The target was the bacterial enzyme N5-carboxyaminoimidazole ribonucleotide mutase.

Target sequence: MKVTLLLGSKTDTEHAQKIAAILKEFSVPSHILVASAHKVPEKVMEIVEELNAEKEPQVIITIAGMSNGLGGVVAGSSAHPVITCPPAQSLEEYQVDLHSSLRMPGDVPVMTVLHPKNAALAAVRILAESDPALQERVREYIKRMKEQY

Starting minibinder sequence: QNRYFTKEFAKSLLKYFEAFYRLYKEKAEKEKNKKLAELYNQAAERDLKMFRAFFKYFEEFFKKQ

This is the structural model for those sequences.
């Protein structure tokens, strides 16, 4: 199993690293790839085609700011679940990002998760449906989290 | 070979970029907050670039059909 973190720009690497750190806590392998969909759309499509050919359980997390066209392009062609996690840092940026993230056309099943930790946890939950050991780690995480309150 | 594109899907995606370009331009024009208006213009510019890039990509893709 793995999670691919697909960034529209290398300037979003720190946002991606927050997600990767949580995935590491669950022992879920992750890889950061950068591909600008508006400059090199063929590279984005090649990446999706390569990931579709792989049979292991996967989740793709897309990270692009201002407008979430990358998430739509990937989710429209991916055989793997796609979560978009825009790198927004303010209420104003969220207001802009949410329109393109949530108003996808039919046949484009993107899932939007705004908080980077929650994007990682959502990806883990998806992968855990086919991995009993990972699902046990999820159950233990939930127990520890609730004991803090 | 797995081909994940129909002409209908490509058309739908291009319409999405065009629609959000128009939406964000309209929001930028009506927005009184300077910071937010600039963010809307940046988003509109991104969707225009996406439209142009994927229009060219799909045009070449379907020529090979």
């Amino acid at each position: 199993m793995k999670v691919t973190l697909l960034l529209g720009s290398k300037t979003d690497t720190e946002h991606a690293q927050k997600i990767a750190a949580i995935l590491k806590e669950f022992s879920v392998p992750s890889h950061i790839l950068v591909a600008s969909a508006h400059k090199v759309p063929e590279k984005v499509m090649e990446i999706v085609e390569e990931l579709n050919a792989e049979k292991e359980p996967q989740v793709i997390i897309t990270i692009a700011g201002m407008s979430n066209g990358l998430g739509g392009v990937v989710a429209g062609s991916s055989a793997h679940p796609v979560i978009t996690c825009p790198p927004a840092q303010s209420l104003e940026e969220y207001q802009v990002d949410l329109h393109s993230s949530l108003r996808m056309p039919g046949d484009v099943p993107v899932m939007t998760v705004l908080h980077p930790k929650n994007a990682a946890l959502a990806a883990v939950r998806i992968l855990a449906e086919s991995d009993p050991a990972l699902q046990e780690r999820v159950r233990e995480y939930i127990k520890r989290m609730k004991e803090q309150y | 070979q797995n081909r994940y594109f129909t002409k209908e899907f490509a058309k739908s995606l291009l319409k999405y970029f065009e629609a959000f370009y128009r939406l964000y331009k309209e929001k930028a024009e009506k927005e009184k907050n300077k910071k937010l208006a600039e963010l809307y213009n940046q988003a509109a510019e991104r969707d225009l670039k996406m439209f142009r890039a994927f229009f060219k990509y799909f045009e070449e893709f379907f020529k090979k059909q």

All structures described here were models of the binder with its target, and all binding outcomes were predicted from them rather than measured.

The first trial changed binder leucine 36 and methionine 50 to phenylalanine. The pair was predicted to diminish binding relative to the baseline, the best design so far, which remained the starting sequence. Leu36 had rested against target Glu92, and Met50 against target Ala37, His38 and Gly69. The variant could not be placed reliably, so its contacts were unknown. A rigid ring may have fitted poorly at either site.

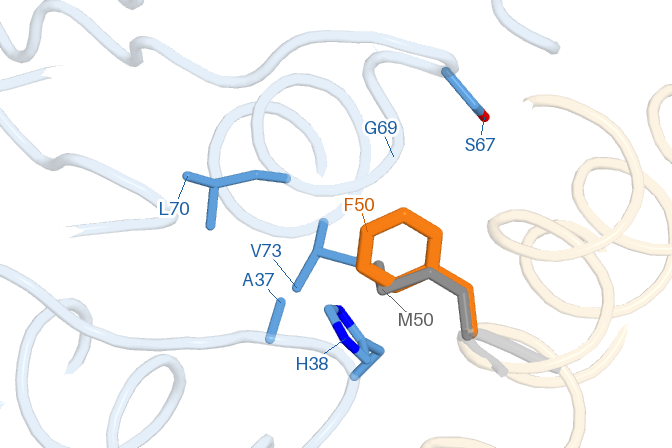
Binder methionine 50 to phenylalanine near target Ala37, His38 and Gly69, with the old side chain gray, the new one orange and target residues blue. These views use one predicted model apiece and draw its polar contacts as dashes; the discussion ignores those that don't recur across predictions.

The second trial replaced binder phenylalanine 5 with leucine and lysine 49 with glutamate. Computed binding went up, and both replacements entered the baseline. Leu5 did not maintain the phenylalanine's contact with target Met45, while binder Glu49 lay against target His38, as the lysine had. A carboxylate may have suited that histidine better than a positive charge, although the contacts alone did not explain the gain.

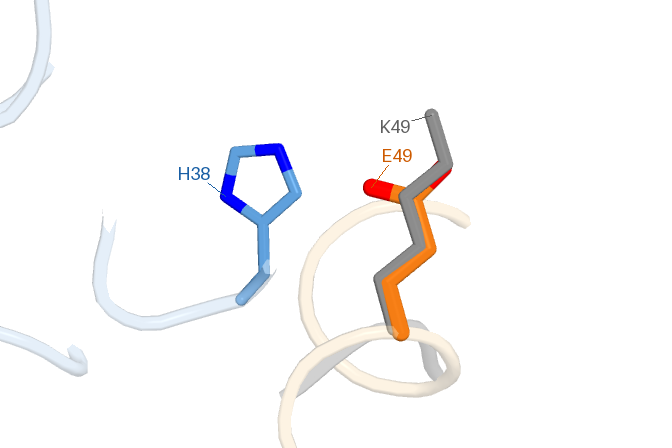
Binder lysine 49 to glutamate, beside target His38.

Changing binder serine 12 to arginine left predicted binding about the same, and the serine was retained. Ser12 had only grazed target Pro105, whereas Arg12 reached target Asp107 and formed a salt bridge. The cost of stripping water from both charges may have cancelled the benefit of pairing them.

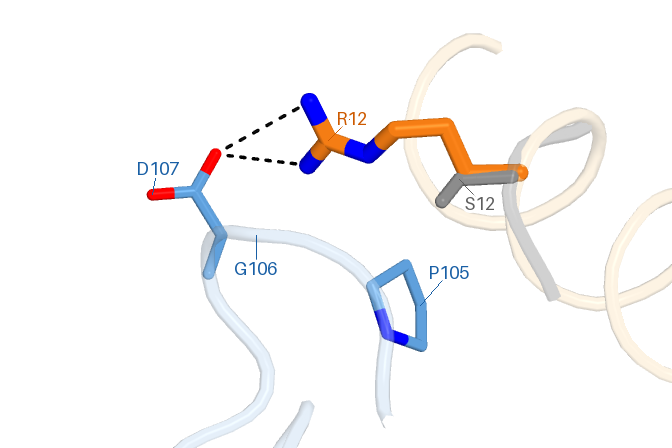
Binder serine 12 to arginine, with target Pro105, Gly106 and Asp107.

The fourth trial combined binder phenylalanine 20 to histidine with arginine 46 to leucine. The modelled interface neither improved nor deteriorated, so the baseline stood. His20 stayed against target Ser100 and Arg103, losing His99 but gaining a hydrogen bond to the Arg103 backbone. Position 46 exchanged target His38 for Met66 and Ser67. These gains and losses may have balanced.

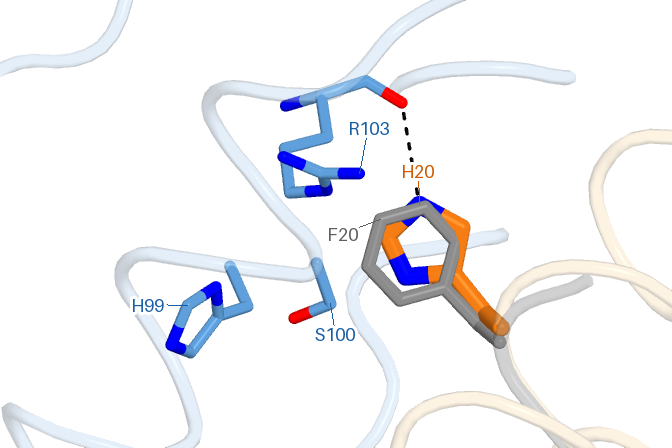
Binder phenylalanine 20 to histidine, with target His99, Ser100 and Arg103.

With binder tyrosine 24 changed to valine and arginine 46 to lysine, the design was predicted to bind more weakly and was discarded. Tyr24 had lain against target Val96 and His99 and hydrogen-bonded to the Val96 backbone and to Ser100. The short valine made no lasting contact. Lys46 met target Met66 and Ser67 and bonded to the Gly65 backbone, making the missing tyrosine the likelier cause.

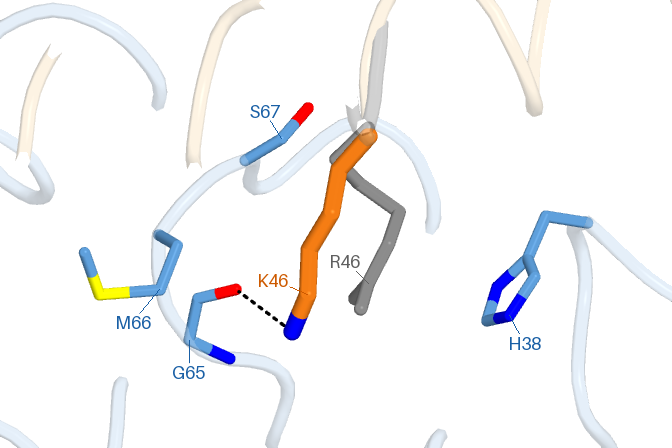
Binder arginine 46 to lysine, with target His38, Gly65, Met66 and Ser67.

The sixth trial changed binder glutamine 1 to lysine and tyrosine 40 to tryptophan. Computed binding held level, and neither replacement was kept. Residue 1 only brushed target Glu49 in either form. Trp40 extended the tyrosine's contact with target Val96 to Gln95 and His99, but binder Tyr24 no longer nestled against Val96. The larger ring may have gained surface at its neighbor's expense.

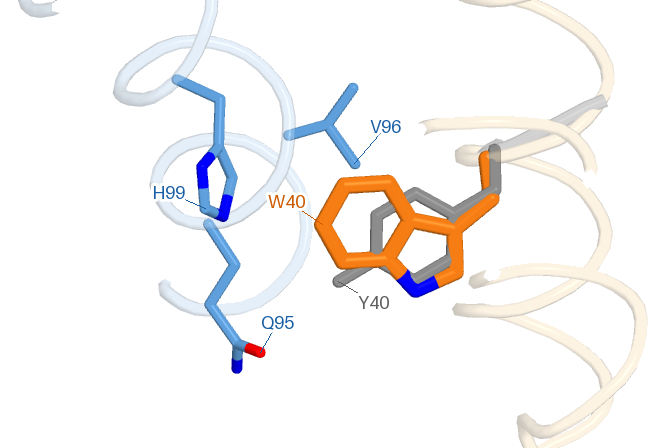
Binder tyrosine 40 to tryptophan, with target Gln95, Val96 and His99.

Binder phenylalanine 20 to methionine, together with phenylalanine 54 to tryptophan, was predicted to boost binding, and this variant became the baseline. Met20 preserved the contacts with target His99, Ser100 and Arg103. Trp54 still covered target Pro41, Met45 and Val73, and its contact with Ala37 became a hydrogen bond to that residue's backbone. Binder Phe9 and Phe17 also gained contact with target Val108 and Val73, respectively. The indole, a nonpolar ring carrying a hydrogen-bond donor, plausibly suited this patch, but its effect was not separated from the methionine's.

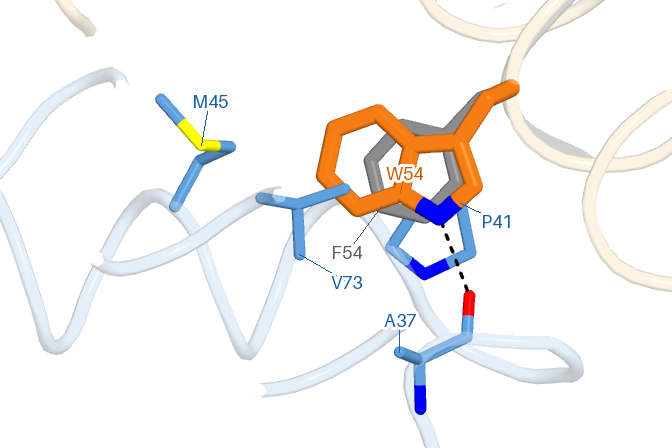
Binder phenylalanine 54 to tryptophan, with target Ala37, Pro41, Met45 and Val73.

In the eighth trial, binder tyrosine 40 became valine and methionine 50 became asparagine. The modelled interface deteriorated, and both were dropped. Val40 scarcely reached target Val96, which the tyrosine had covered. Asn50 formed hydrogen bonds to target Ser67 and the His38 backbone but gave up the methionine's contacts with Ala37 and Gly69. The new bonds apparently did not repay the nonpolar surface lost at the two sites.

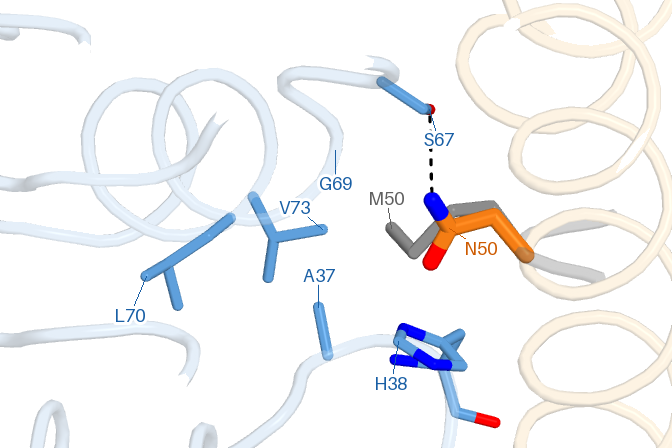
Binder methionine 50 to asparagine, with target Ala37, His38, Ser67 and Gly69.

Returning binder leucine 5 to phenylalanine had little effect on predicted binding, so the leucine stayed. The ring regained contact with target Met45, and binder Tyr4 picked up target Met45 and Glu49. This indifference suggested that lysine 49 to glutamate had supplied the gain in the second trial, although the baseline had since changed.

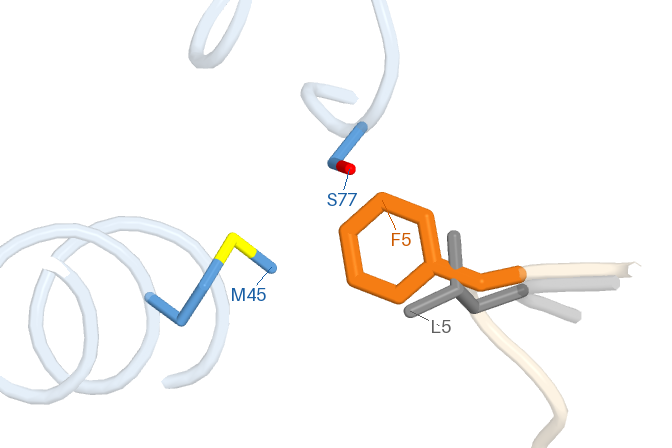
Binder leucine 5 to phenylalanine, with target Met45 and Ser77.

The tenth trial placed isoleucine at binder leucine 39 and alanine 53. By the model, the variant was less likely to bind, and it was set aside. Ile39 kept target Met66 and Glu92 but lost Glu93, while Ile53 touched target His38 and Pro41, as the alanine had. Farther away, binder Met20 and Tyr24 sat less snugly at target Ser100. Either branched side chain may have shifted the seating of the helices.

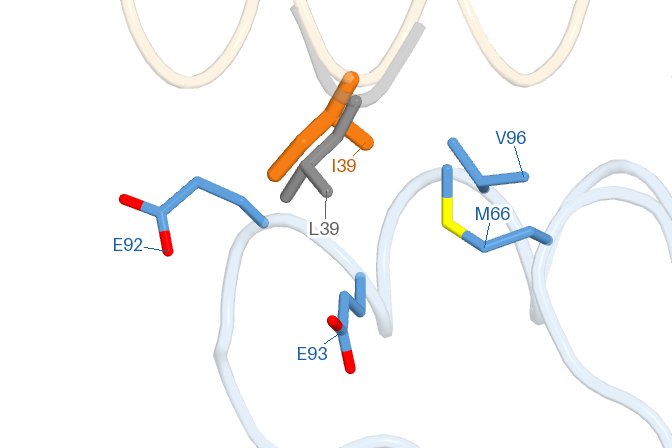
Binder leucine 39 to isoleucine, with target Met66, Glu92, Glu93 and Val96.

Computed binding was essentially unchanged by binder lysine 27 to leucine with arginine 46 to glutamate, and the baseline was kept. Leu27 leaned on target His99 just as the lysine had. Glu46 left target His38, met Met66 and hydrogen-bonded to the Ser67 backbone. Neither site appeared to depend on a positive charge.

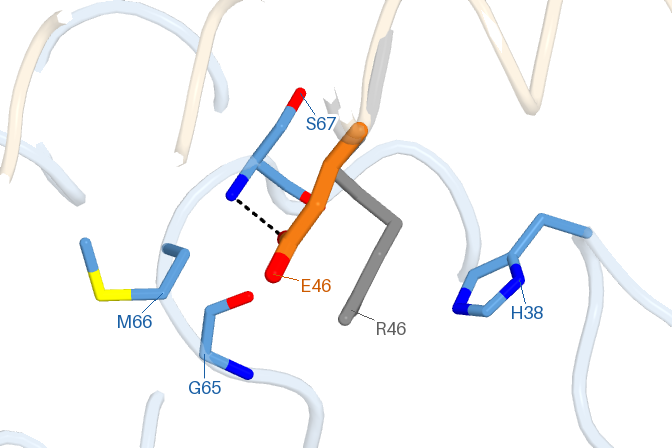
Binder arginine 46 to glutamate, with target His38, Gly65, Met66 and Ser67.

The twelfth trial changed only binder tyrosine 24, to isoleucine. This replacement was predicted to diminish binding and was rejected. Ile24 retained contact with target His99 but lost Val96, Ser100 and the tyrosine's hydrogen bonds. Together with the earlier valine, it suggested that nonpolar character was insufficient here, and that the site favored the ring's reach and the hydroxyl at its tip.

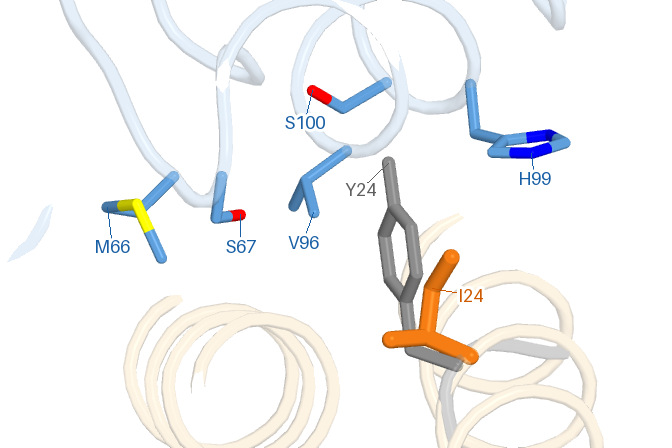
Binder tyrosine 24 to isoleucine, with target Val96, His99 and Ser100.

Next, binder glutamine 1 was changed to lysine and glutamate 49 to aspartate. The design was predicted to bind about as tightly as the baseline and was not adopted. Lys1 gained only a glancing contact with target Glu49. Binder Asp49 remained against target His38, consistent with charge mattering more than side-chain length there.

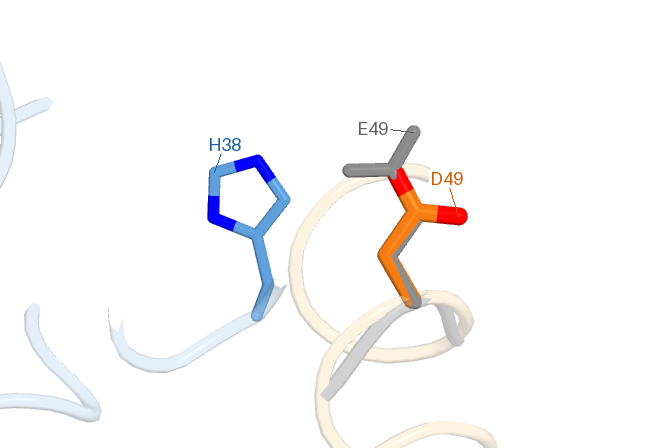
Binder glutamate 49 to aspartate, beside target His38.

When binder alanine 53 alone was changed to phenylalanine, computed binding went down, and the alanine was retained. Phe53 kept the contacts with target His38 and Pro41 and added Lys39, so lost contact did not explain the result. As with the earlier isoleucine, bulk may have hindered the second helix from settling closely on the target.

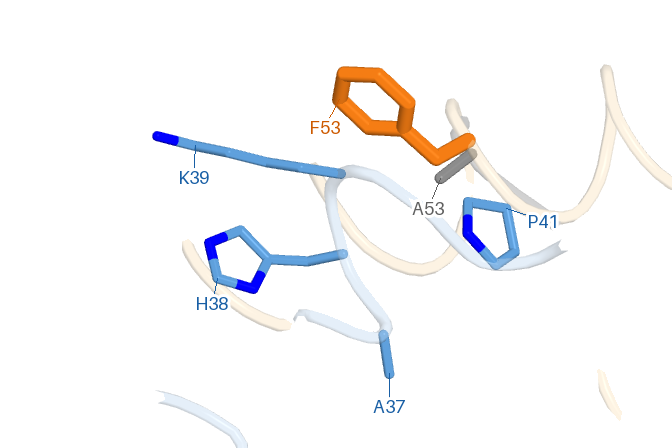
Binder alanine 53 to phenylalanine, with target Ala37, His38, Lys39 and Pro41.

The fifteenth trial paired binder phenylalanine 9 to arginine with arginine 46 to asparagine. It made no appreciable difference to the modelled interface and was not carried forward. Arg9 gave up the ring's nonpolar contacts with target Asp107 and Val108 but hydrogen-bonded to the Gly76 and Asp107 backbones. Asn46 kept target His38 and traded Ser67 for Met66, bonding to its backbone. Polar contacts may have compensated for those lost.

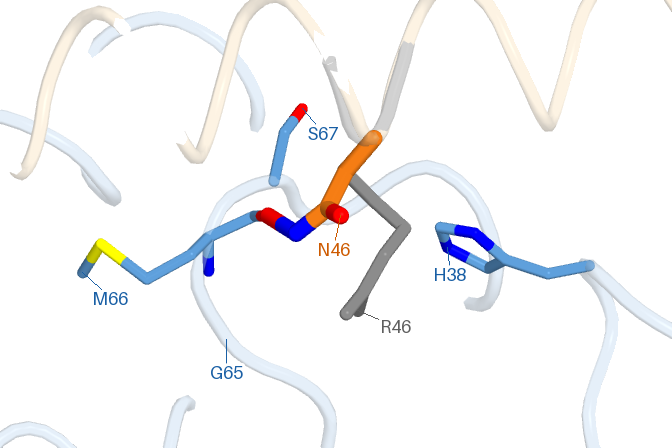
Binder arginine 46 to asparagine, with target His38, Gly65, Met66 and Ser67.

Binder glutamine 42 to arginine also left computed binding about where it was, and the glutamine stayed. Both side chains lay along target Met66, and the added charge found no partner.

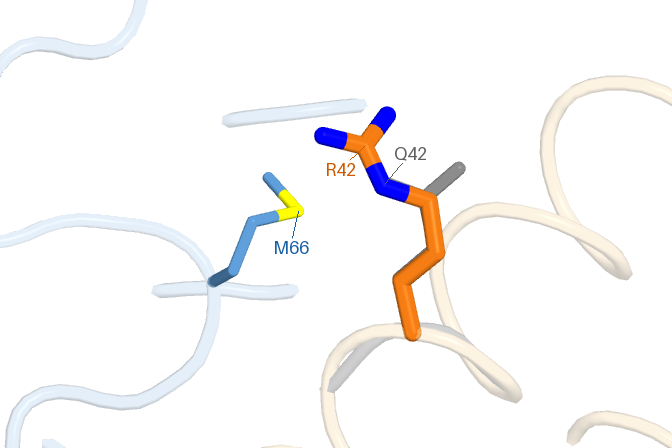
Binder glutamine 42 to arginine, beside target Met66.

Changing binder leucine 23 to glutamine and tyrosine 57 to phenylalanine gave a design predicted to bind more weakly, which was not kept. Gln23 exchanged the leucine's contacts with target His99 and Arg103 for a hydrogen bond to Arg103, and binder Met20 lost contact with that arginine. Phe57 preserved the contacts with target Pro41, Glu42 and Met45. This pointed toward position 23, although a role for the missing hydroxyl could not be excluded.

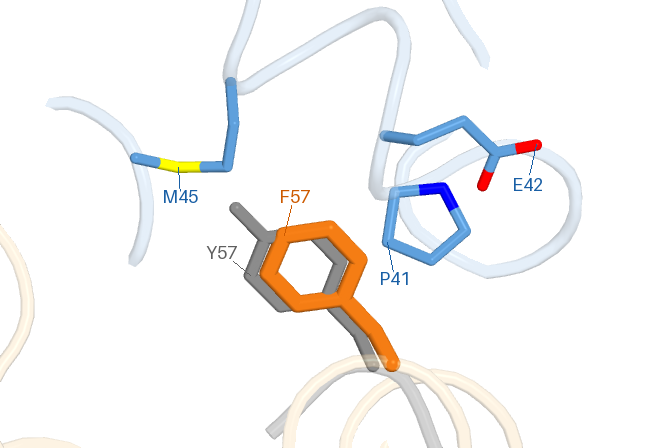
Binder tyrosine 57 to phenylalanine, with target Pro41, Glu42 and Met45.

The eighteenth trial changed binder glutamine 1 to methionine and asparagine 2 to serine. By the model, binding was about as likely as before, and the baseline stood. Gln1 had held no stable contact, and Asn2 had only skimmed target Met45 and Glu49. Both new residues merely brushed target Glu49, probably too lightly to matter.

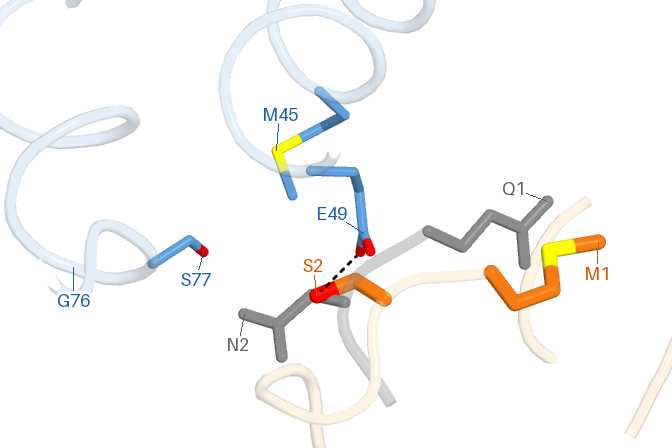
Binder glutamine 1 to methionine and asparagine 2 to serine, with target Met45, Glu49, Gly76 and Ser77.

Binder arginine 3 was then changed to valine. The modelled interface improved, and the replacement joined the baseline. Arg3 had made no persistent contact, whereas Val3 settled against target Val48 and Glu49. Binder Asn2 also gained contact with target Glu49 and Ala53, and its backbone hydrogen-bonded to target Asn52. A compact nonpolar side chain appeared to anchor the amino-terminal loop against this target helix.

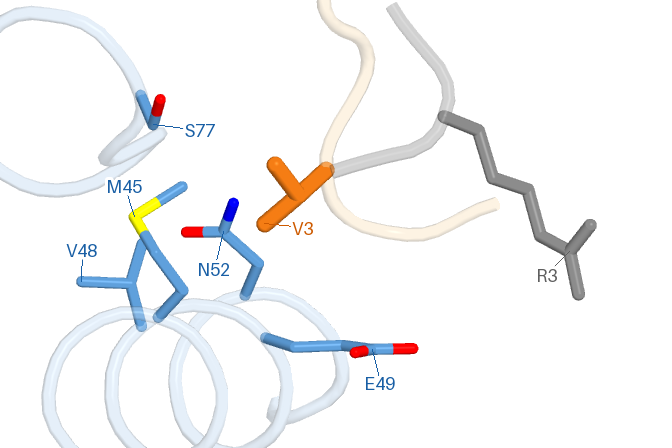
Binder arginine 3 to valine, with the old binder laid onto the new pose and target Met45, Val48, Glu49, Asn52 and Ser77 drawn.

The best design overall carried arginine 3 to valine, phenylalanine 5 to leucine, phenylalanine 20 to methionine, lysine 49 to glutamate and phenylalanine 54 to tryptophan. It was predicted to bind far more tightly than the starting design, and its interface was modelled with confidence.

Final sequence: QNVYLTKEFAKSLLKYFEAMYRLYKEKAEKEKNKKLAELYNQAAERDLEMFRAWFKYFEEFFKKQ

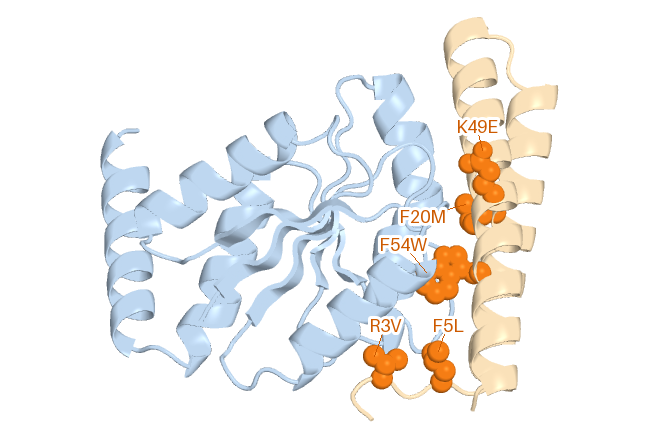
The final complex, with the target pale blue, the binder pale orange and side chains that differ from the start as orange spheres.

On the binder's first helix, the predictions favored Tyr24, hydrogen-bonded to target Val96 and Ser100, with nonpolar Met20 and Leu23 against target His99 and Arg103. On the second, they favored Trp54 over target Ala37, Pro41, Met45 and Val73, with flexible Met50, small Ala53 and an acidic residue 49 around target His38. An aromatic residue 40 suited target Val96, and Val3 secured the loop at target Val48. Support was most direct for positions 3, 24 and 53, where replacements were tested alone. Binder Tyr16 and Asp47 also hydrogen-bonded to target Ser100 and Ser67, respectively, but were never varied.

Binder positions 1, 5, 12, 27, 42 and 46 tolerated change, and an extra salt bridge or hydrogen bond did not in itself raise computed binding. The predictions argued against short aliphatic residues at position 24, bulk at position 53 and, more tentatively, polar replacements that gave up nonpolar contact at positions 23 and 50.